A binder to this site on the UPF0033 domain-containing protein from Alphaproteobacteria had to cover a chemically mixed surface. Hydrophobic side chains on a helix and the loop before it lay beside a cluster of serines, with charges of both signs nearby. Burying the nonpolar part risked cutting those polar groups off from water without giving them new partners.

The target sequence was: MKNKNSEPKYFLDITKEVCPITFVRVRLQIEKMSPNEILEVLLQGEEPMSSILSSVEELGHTILSVDLDPPSDKVSPPIYRALIKSQAKGKDN

The starting design, a 90-residue minibinder, was: SRRLRLMKKFHRAAIILVKKMARYRKKGGVVSEKELDRLTDAAIRKAGGMSKKERRMFRRMARKQHASKMELAEEYKEETANLPGADDDN

Predicted structure:
Amino acid sequence: MKNKNSEPKYFLDITKEVCPITFVRVRLQIEKMSPNEILEVLLQGEEPMSSILSSVEELGHTILSVDLDPPSDKVSPPIYRALIKSQAKGKDN
Amino acid sequence: SRRLRLMKKFHRAAIILVKKMARYRKKGGVVSEKELDRLTDAAIRKAGGMSKKERRMFRRMARKQHASKMELAEEYKEETANLPGADDDN
Repeated sequence: MKNKNSEPKYFLDITKEVCPITFVRVRLQIEKMSPNEILEVLLQGEEPMSSILSSVEELGHTILSVDLDPPSDKVSPPIYRALIKSQAKGKDN
Repeated sequence: SRRLRLMKKFHRAAIILVKKMARYRKKGGVVSEKELDRLTDAAIRKAGGMSKKERRMFRRMARKQHASKMELAEEYKEETANLPGADDDN
């Protein structure tokens, strides 16, 4: 069997959380991940999506994609699905 | 933008605070409201400081989360309690 590890290994739904708890949950999850593992996260609202992903990038992790959670155009605020790849910053180069 | 910079500062302070609370509880401490304020101030300093208005907002959010069950601290405590090697690496 061929291991296609482009798929997310972890999932976090933080649509029920408020800032800054949202970021803490994302950060703690990423801290448990090995390098190059992928976290899928659901975020509600453009402001939390933008601020959380900016903080994740500042920590050195990679945002692979950010898409609307289809077909969620009826959800207000909209829900975004982000894929985040963990980088072993600080331990590995 | 100014709001983005503020939220990123809040993010840094929040993760520092949660980790400080977890360490305090691991040593057997109980996080009272007074201790929460002390840990919050320390977290704000380590995150680079905040204006008076920003500090008030962050303290309010920290107190609200503390009163509502401390779900963040409980989740972090479980993670650190299961780590072998007892380092303060959080």

All structures here were generated by a model, and all effects on binding were predicted from those interfaces rather than measured.

The binder met the target through helices 1 and 3. Each step made one edit to the reference, meaning the best design up to that point, which was initially the starting design.

The first step, K8M in helix 1, gave a much poorer predicted binder. Binder K8 had lain against target S54 and hydrogen-bonded to it, whereas the variant could not be placed on the target with confidence. Methionine kept a long, flexible chain but lacked the charged amine, which probably mattered beside this polar patch.

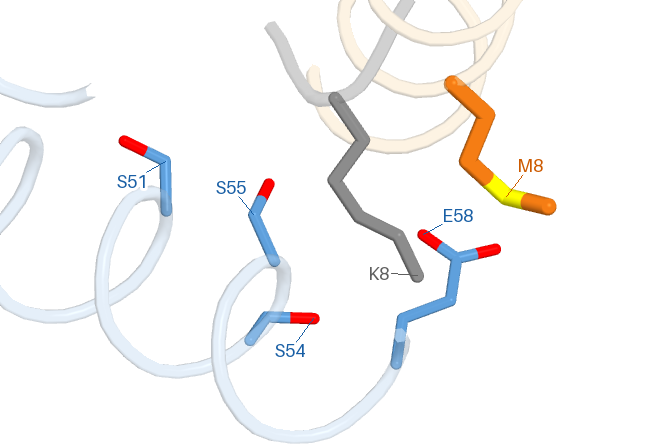
K8M on the reference pose near target S51, S54, S55 and E58, with the old side chain gray, the new one orange and target residues blue. Here and below, any dashes link polar atoms that lie close in one sampled model; the discussion ignores those that don't recur across predictions.

A14S, further along helix 1, made a poorer predicted binder. The alanine had rested on target P20, while the serine met both P20 and I21 in a different binding pose. A hydroxyl may have been a poor match for these nonpolar neighbours, despite the added contact.

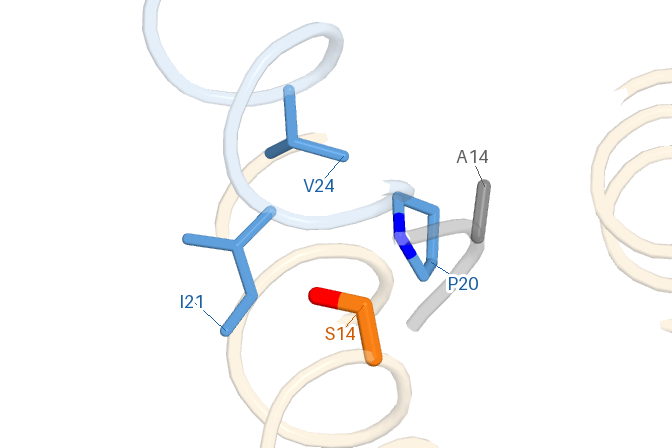
A14S beside target P20, I21 and V24, with the old binder superposed on the new pose.

With H11Q, the design was also a poorer predicted binder. Binder H11 had fitted against target F23, S51 and I52 while hydrogen-bonding to S55, and the variant had no reliable pose. Glutamine could offer hydrogen bonds too, so the histidine's flat, compact ring was plausibly what suited this partly hydrophobic spot.

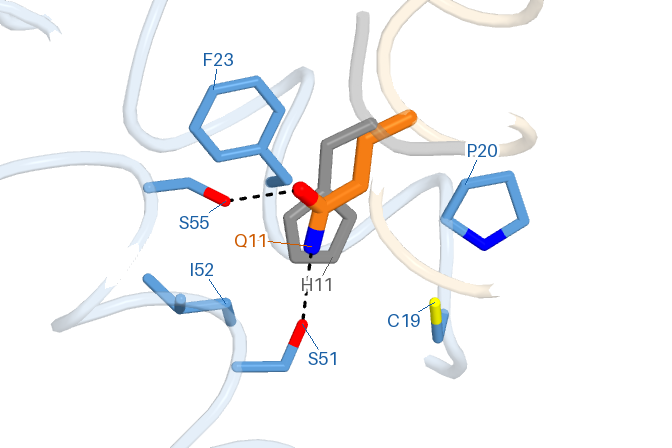
H11Q among target P20, F23, S51, I52 and S55.

K8T produced a much poorer predicted binder, and its placement on the target was uncertain. Threonine was polar, but short and uncharged. Taken with the methionine result, this suggested that the position needed lysine's combination of reach and a charged hydrogen-bond donor near target S54.

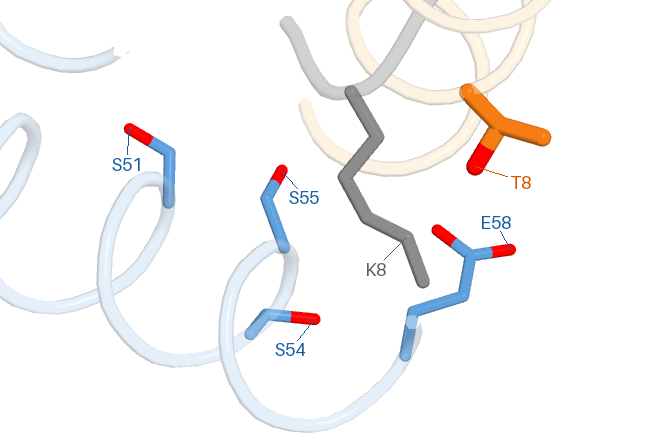
K8T on the reference pose, near target S54, S55 and E58.

A much poorer predicted binder came from L4N, near the start of helix 1. The leucine had covered target S51 and S54, and with asparagine no dependable pose emerged. Even against serines, a nonpolar side chain seemed useful, although asparagine's weaker preference for helices could also have contributed.

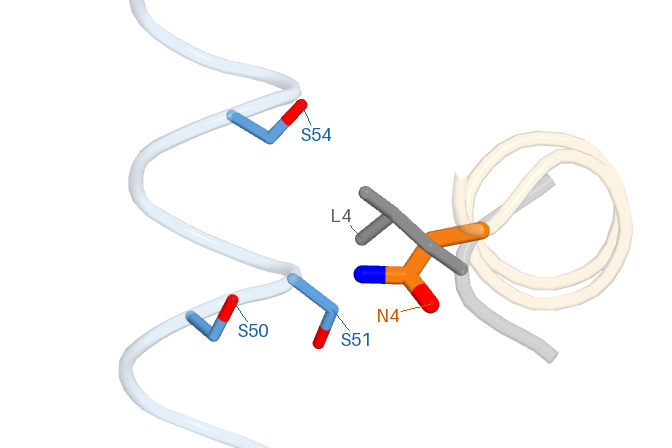
L4N next to target S50, S51 and S54.

I15W, in helix 1, gave a much better predicted binder and became the reference. The isoleucine had touched target V24, R27 and L28. Tryptophan kept those contacts, extended to E31 and hydrogen-bonded to D92 near the target's C terminus. Its broad ring probably covered more of the hydrophobic patch and the carbon chains of the charged residues bordering it.

Elsewhere, binder L4 lost contact with target S54. Binder K19 gave up its salt bridge to target E31 but also escaped the like charge of R27, so some of the gain may have come from this rearrangement.

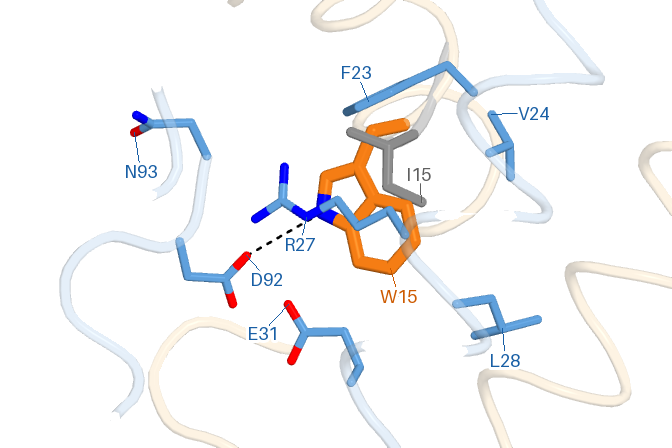
I15W with target V24, R27, L28, E31 and D92.

A14P turned the new reference into a much poorer predicted binder. Alanine's contact with target P20 gave way to a complex that could not be modelled confidently. Proline lacks a backbone NH and likely disrupted helix 1. Both it and serine favor helices less than alanine does, which could account for both results at this position.

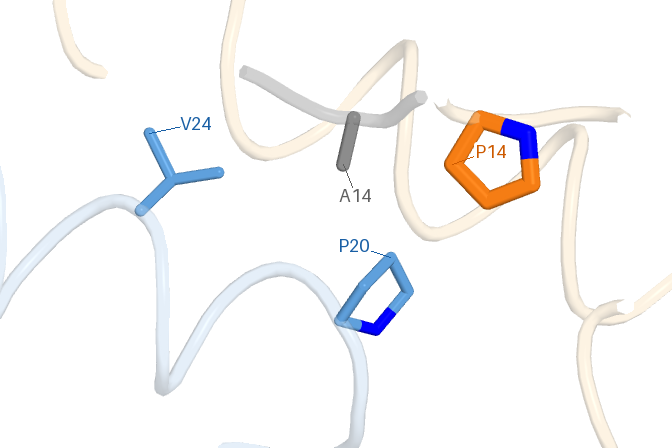
A14P on the reference pose, beside target P20 and V24.

After W15V, the design was a much poorer predicted binder. Tryptophan's spread across target V24, R27, L28 and E31 was lost, along with its bond to D92, and the binder took another pose in which valine only grazed I21. Since tryptophan had also outperformed isoleucine, small branched side chains appeared to leave too much of this patch uncovered.

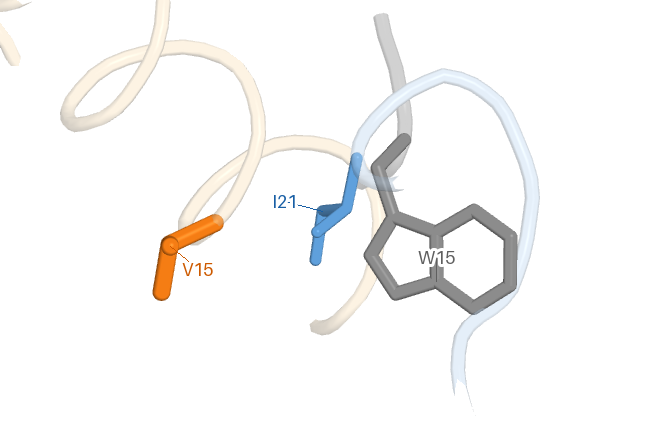
W15V near target I21, with the old binder superposed on the new pose.

H11R yielded a much poorer predicted binder, with no trustworthy pose. In this reference the histidine was surrounded by target P20, F23, S51, I52 and S55, and still hydrogen-bonded to S55. Arginine probably brought too much length and charge into that space. Like glutamine, it offered polar groups without the compact ring.

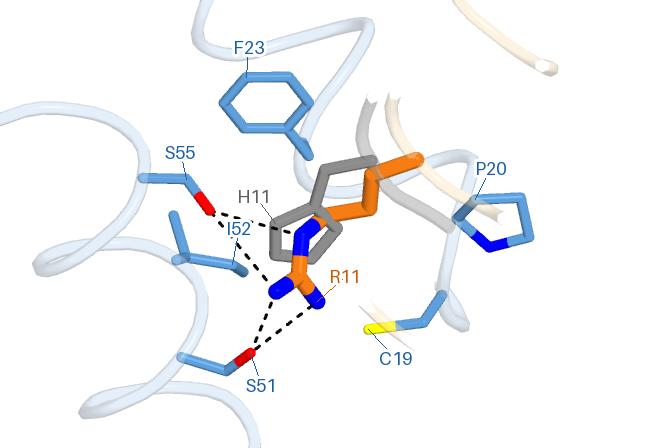
H11R among target P20, F23, S51, I52 and S55.

The K19S variant, edited in helix 1, was a much poorer predicted binder. The lysine had by now formed a salt bridge with target D92, whereas serine made no lasting contact. The pose shifted, and binder K8 no longer lay against target S54. Losing the charge pair may have loosened the fit, though a contact so near a chain end was a tentative explanation.

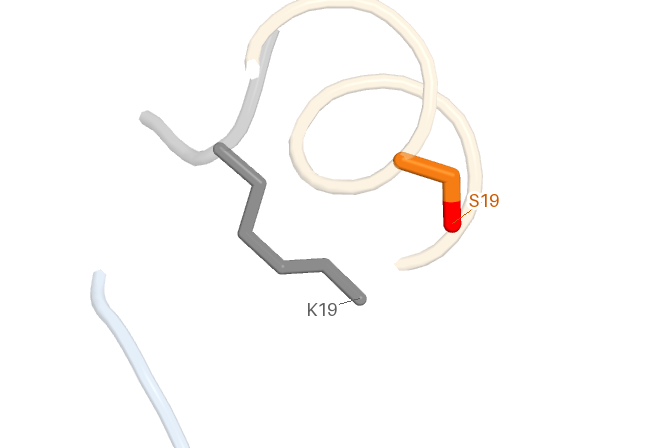
K19S with the old binder superposed on the new pose and no target residue close enough to draw.

F10L, in helix 1, was neither a clearly better nor a clearly poorer predicted binder, so the reference stayed. The phenylalanine had only brushed target P20. Leucine settled against target C19, but binder M61 lost its own contact there, so one nonpolar contact seemed simply to replace another.

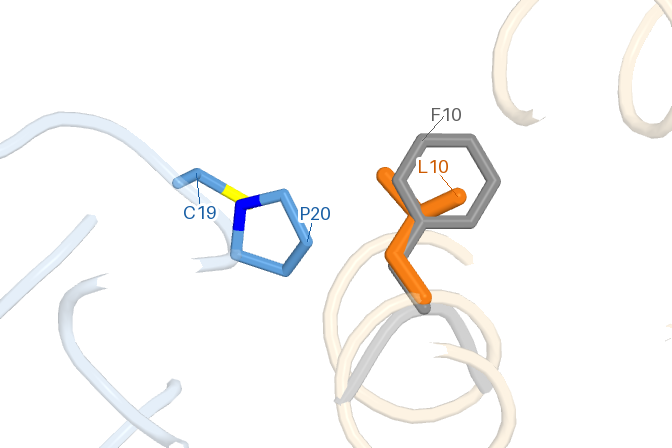
F10L beside target C19 and P20.

In helix 3, K69E gave a poorer predicted binder. The lysine had lightly touched target P20 and I21, and glutamate kept just a faint contact with I21. Binder K8 also lost its packing against target S54, as did binder M61 against C19. A carboxylate was probably ill suited to the nonpolar surface near position 69.

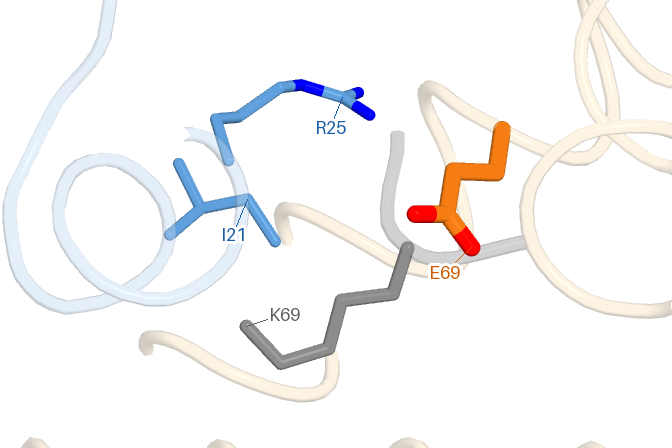
K69E near target I21 and R25, with the old binder superposed on the new pose.

K69F made a better predicted binder and was carried forward with W15 as the reference. Where lysine had skimmed target P20 and I21, phenylalanine sat firmly against both. Aromatic rings pack well on proline and aliphatic side chains, which likely explained why this residue did better than either charged one.

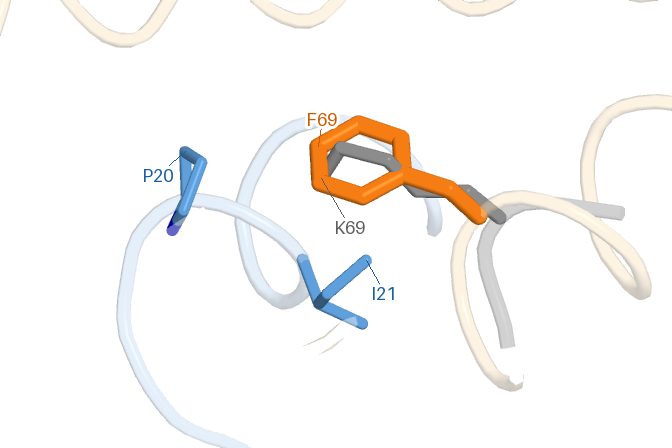
K69F against target P20 and I21.

L72M, also in helix 3, left an essentially equivalent predicted binder and was not kept. Methionine reached the same target residues as leucine, namely I21, V24, R25 and L28, although binder W15 lost contact with V24. The position apparently accepted another hydrophobic shape.

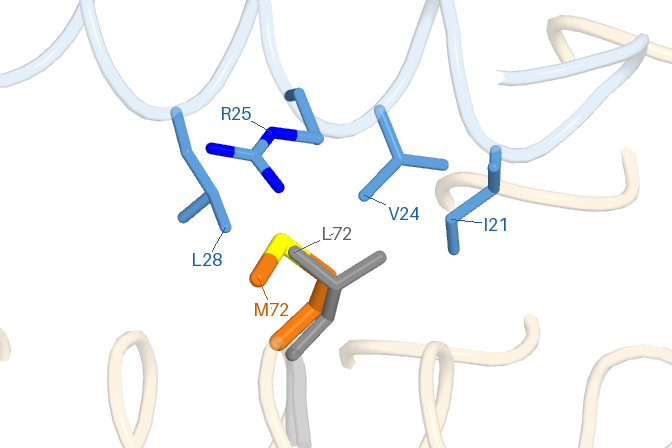
L72M among target I21, V24, R25 and L28.

With E71N in helix 3, the design was about as good a predicted binder as the reference, which was retained. The glutamate's salt bridge to target R25 disappeared, and asparagine found no steady partner. That pair may have added little because water competed for both charges.

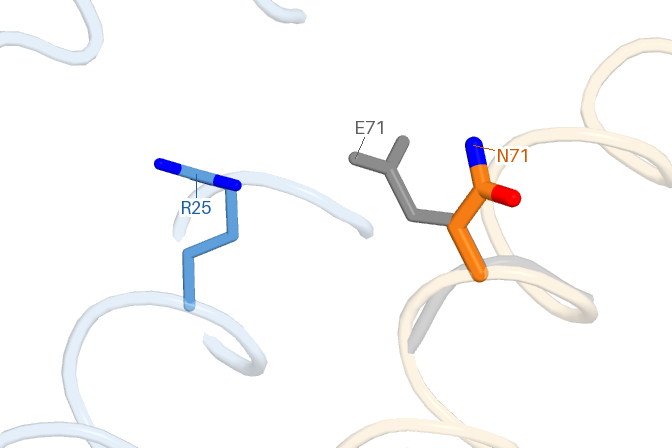
E71N near target R25.

E75D gave a comparable predicted binder and was likewise set aside. In the reference this helix 3 glutamate paired with target K32, and aspartate preserved the salt bridge. The flexible lysine could presumably accommodate the shorter acid.

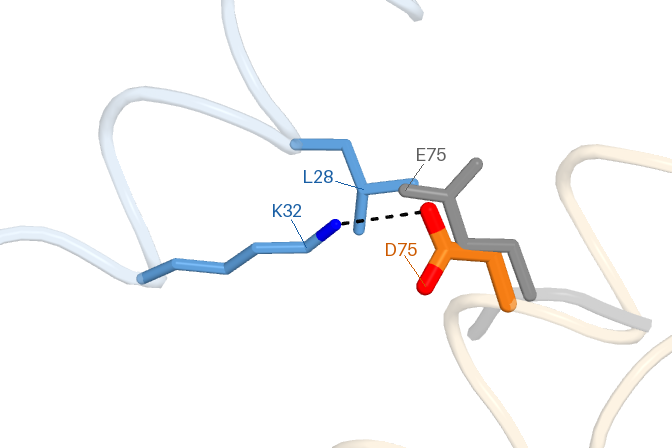
E75D near target L28 and K32.

The L72V variant was much the same as a predicted binder and did not replace the reference. Valine kept contact with target V24 and R25 but no longer reached I21 or L28. Meanwhile, binder Q65 gained hydrogen bonds to the backbone of target V18 and I21, perhaps offsetting the lost packing.

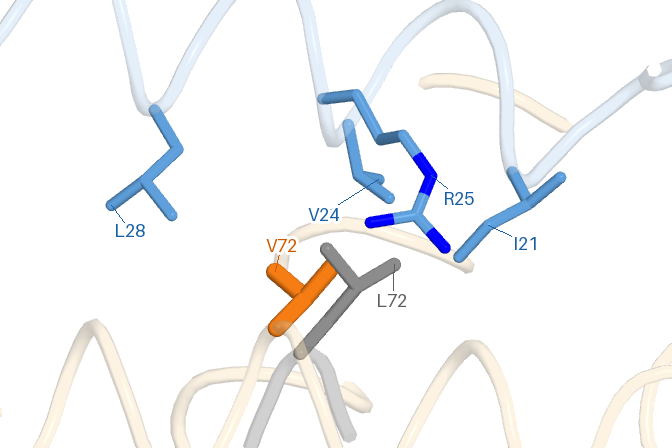
L72V among target I21, V24, R25 and L28.

The best design overall carried I15W and K69F. It was a much better predicted binder than the starting design, and its interface was modelled with confidence.

Its sequence was: SRRLRLMKKFHRAAWILVKKMARYRKKGGVVSEKELDRLTDAAIRKAGGMSKKERRMFRRMARKQHASFMELAEEYKEETANLPGADDDN

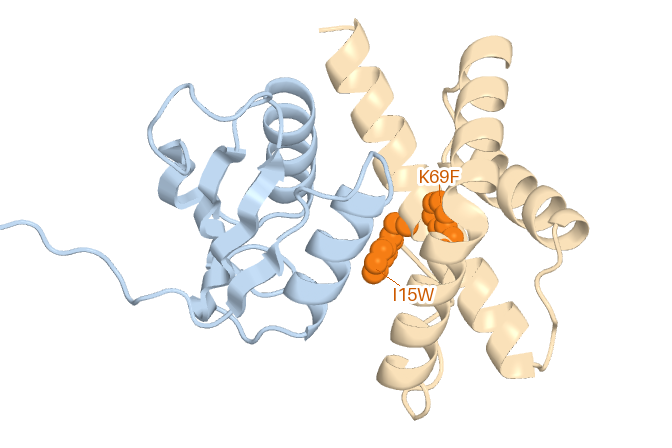
The whole final complex, with the target pale blue, the binder pale orange and the side chains that differ from the start as orange spheres.

Overall, the predictions favored aromatic cover for the target's nonpolar surface: tryptophan at binder position 15, across target V24, R27, L28 and E31, and phenylalanine at 69, on target P20 and I21. Around the target's serines they favored binder H11, whose ring combined packing with a hydrogen bond to S55, binder L4 against S51, and binder K8, which in the final model bonded to S54 and paired with E58. Small, helix-forming alanine suited position 14, opposite target P20. Lysine was preferred to serine at 19, although the final interface showed no contact that explained why.

The predictions were more tolerant at binder positions 10 and 72, which accepted other hydrophobic residues, at 75, which took either acid, and at 71, whose salt bridge appeared dispensable. They argued against small branched residues at 15, glutamate at 69, serine or proline at 14, asparagine at 4, flexible polar substitutes for the ring at 11, and removing the positive charge at 8 or 19.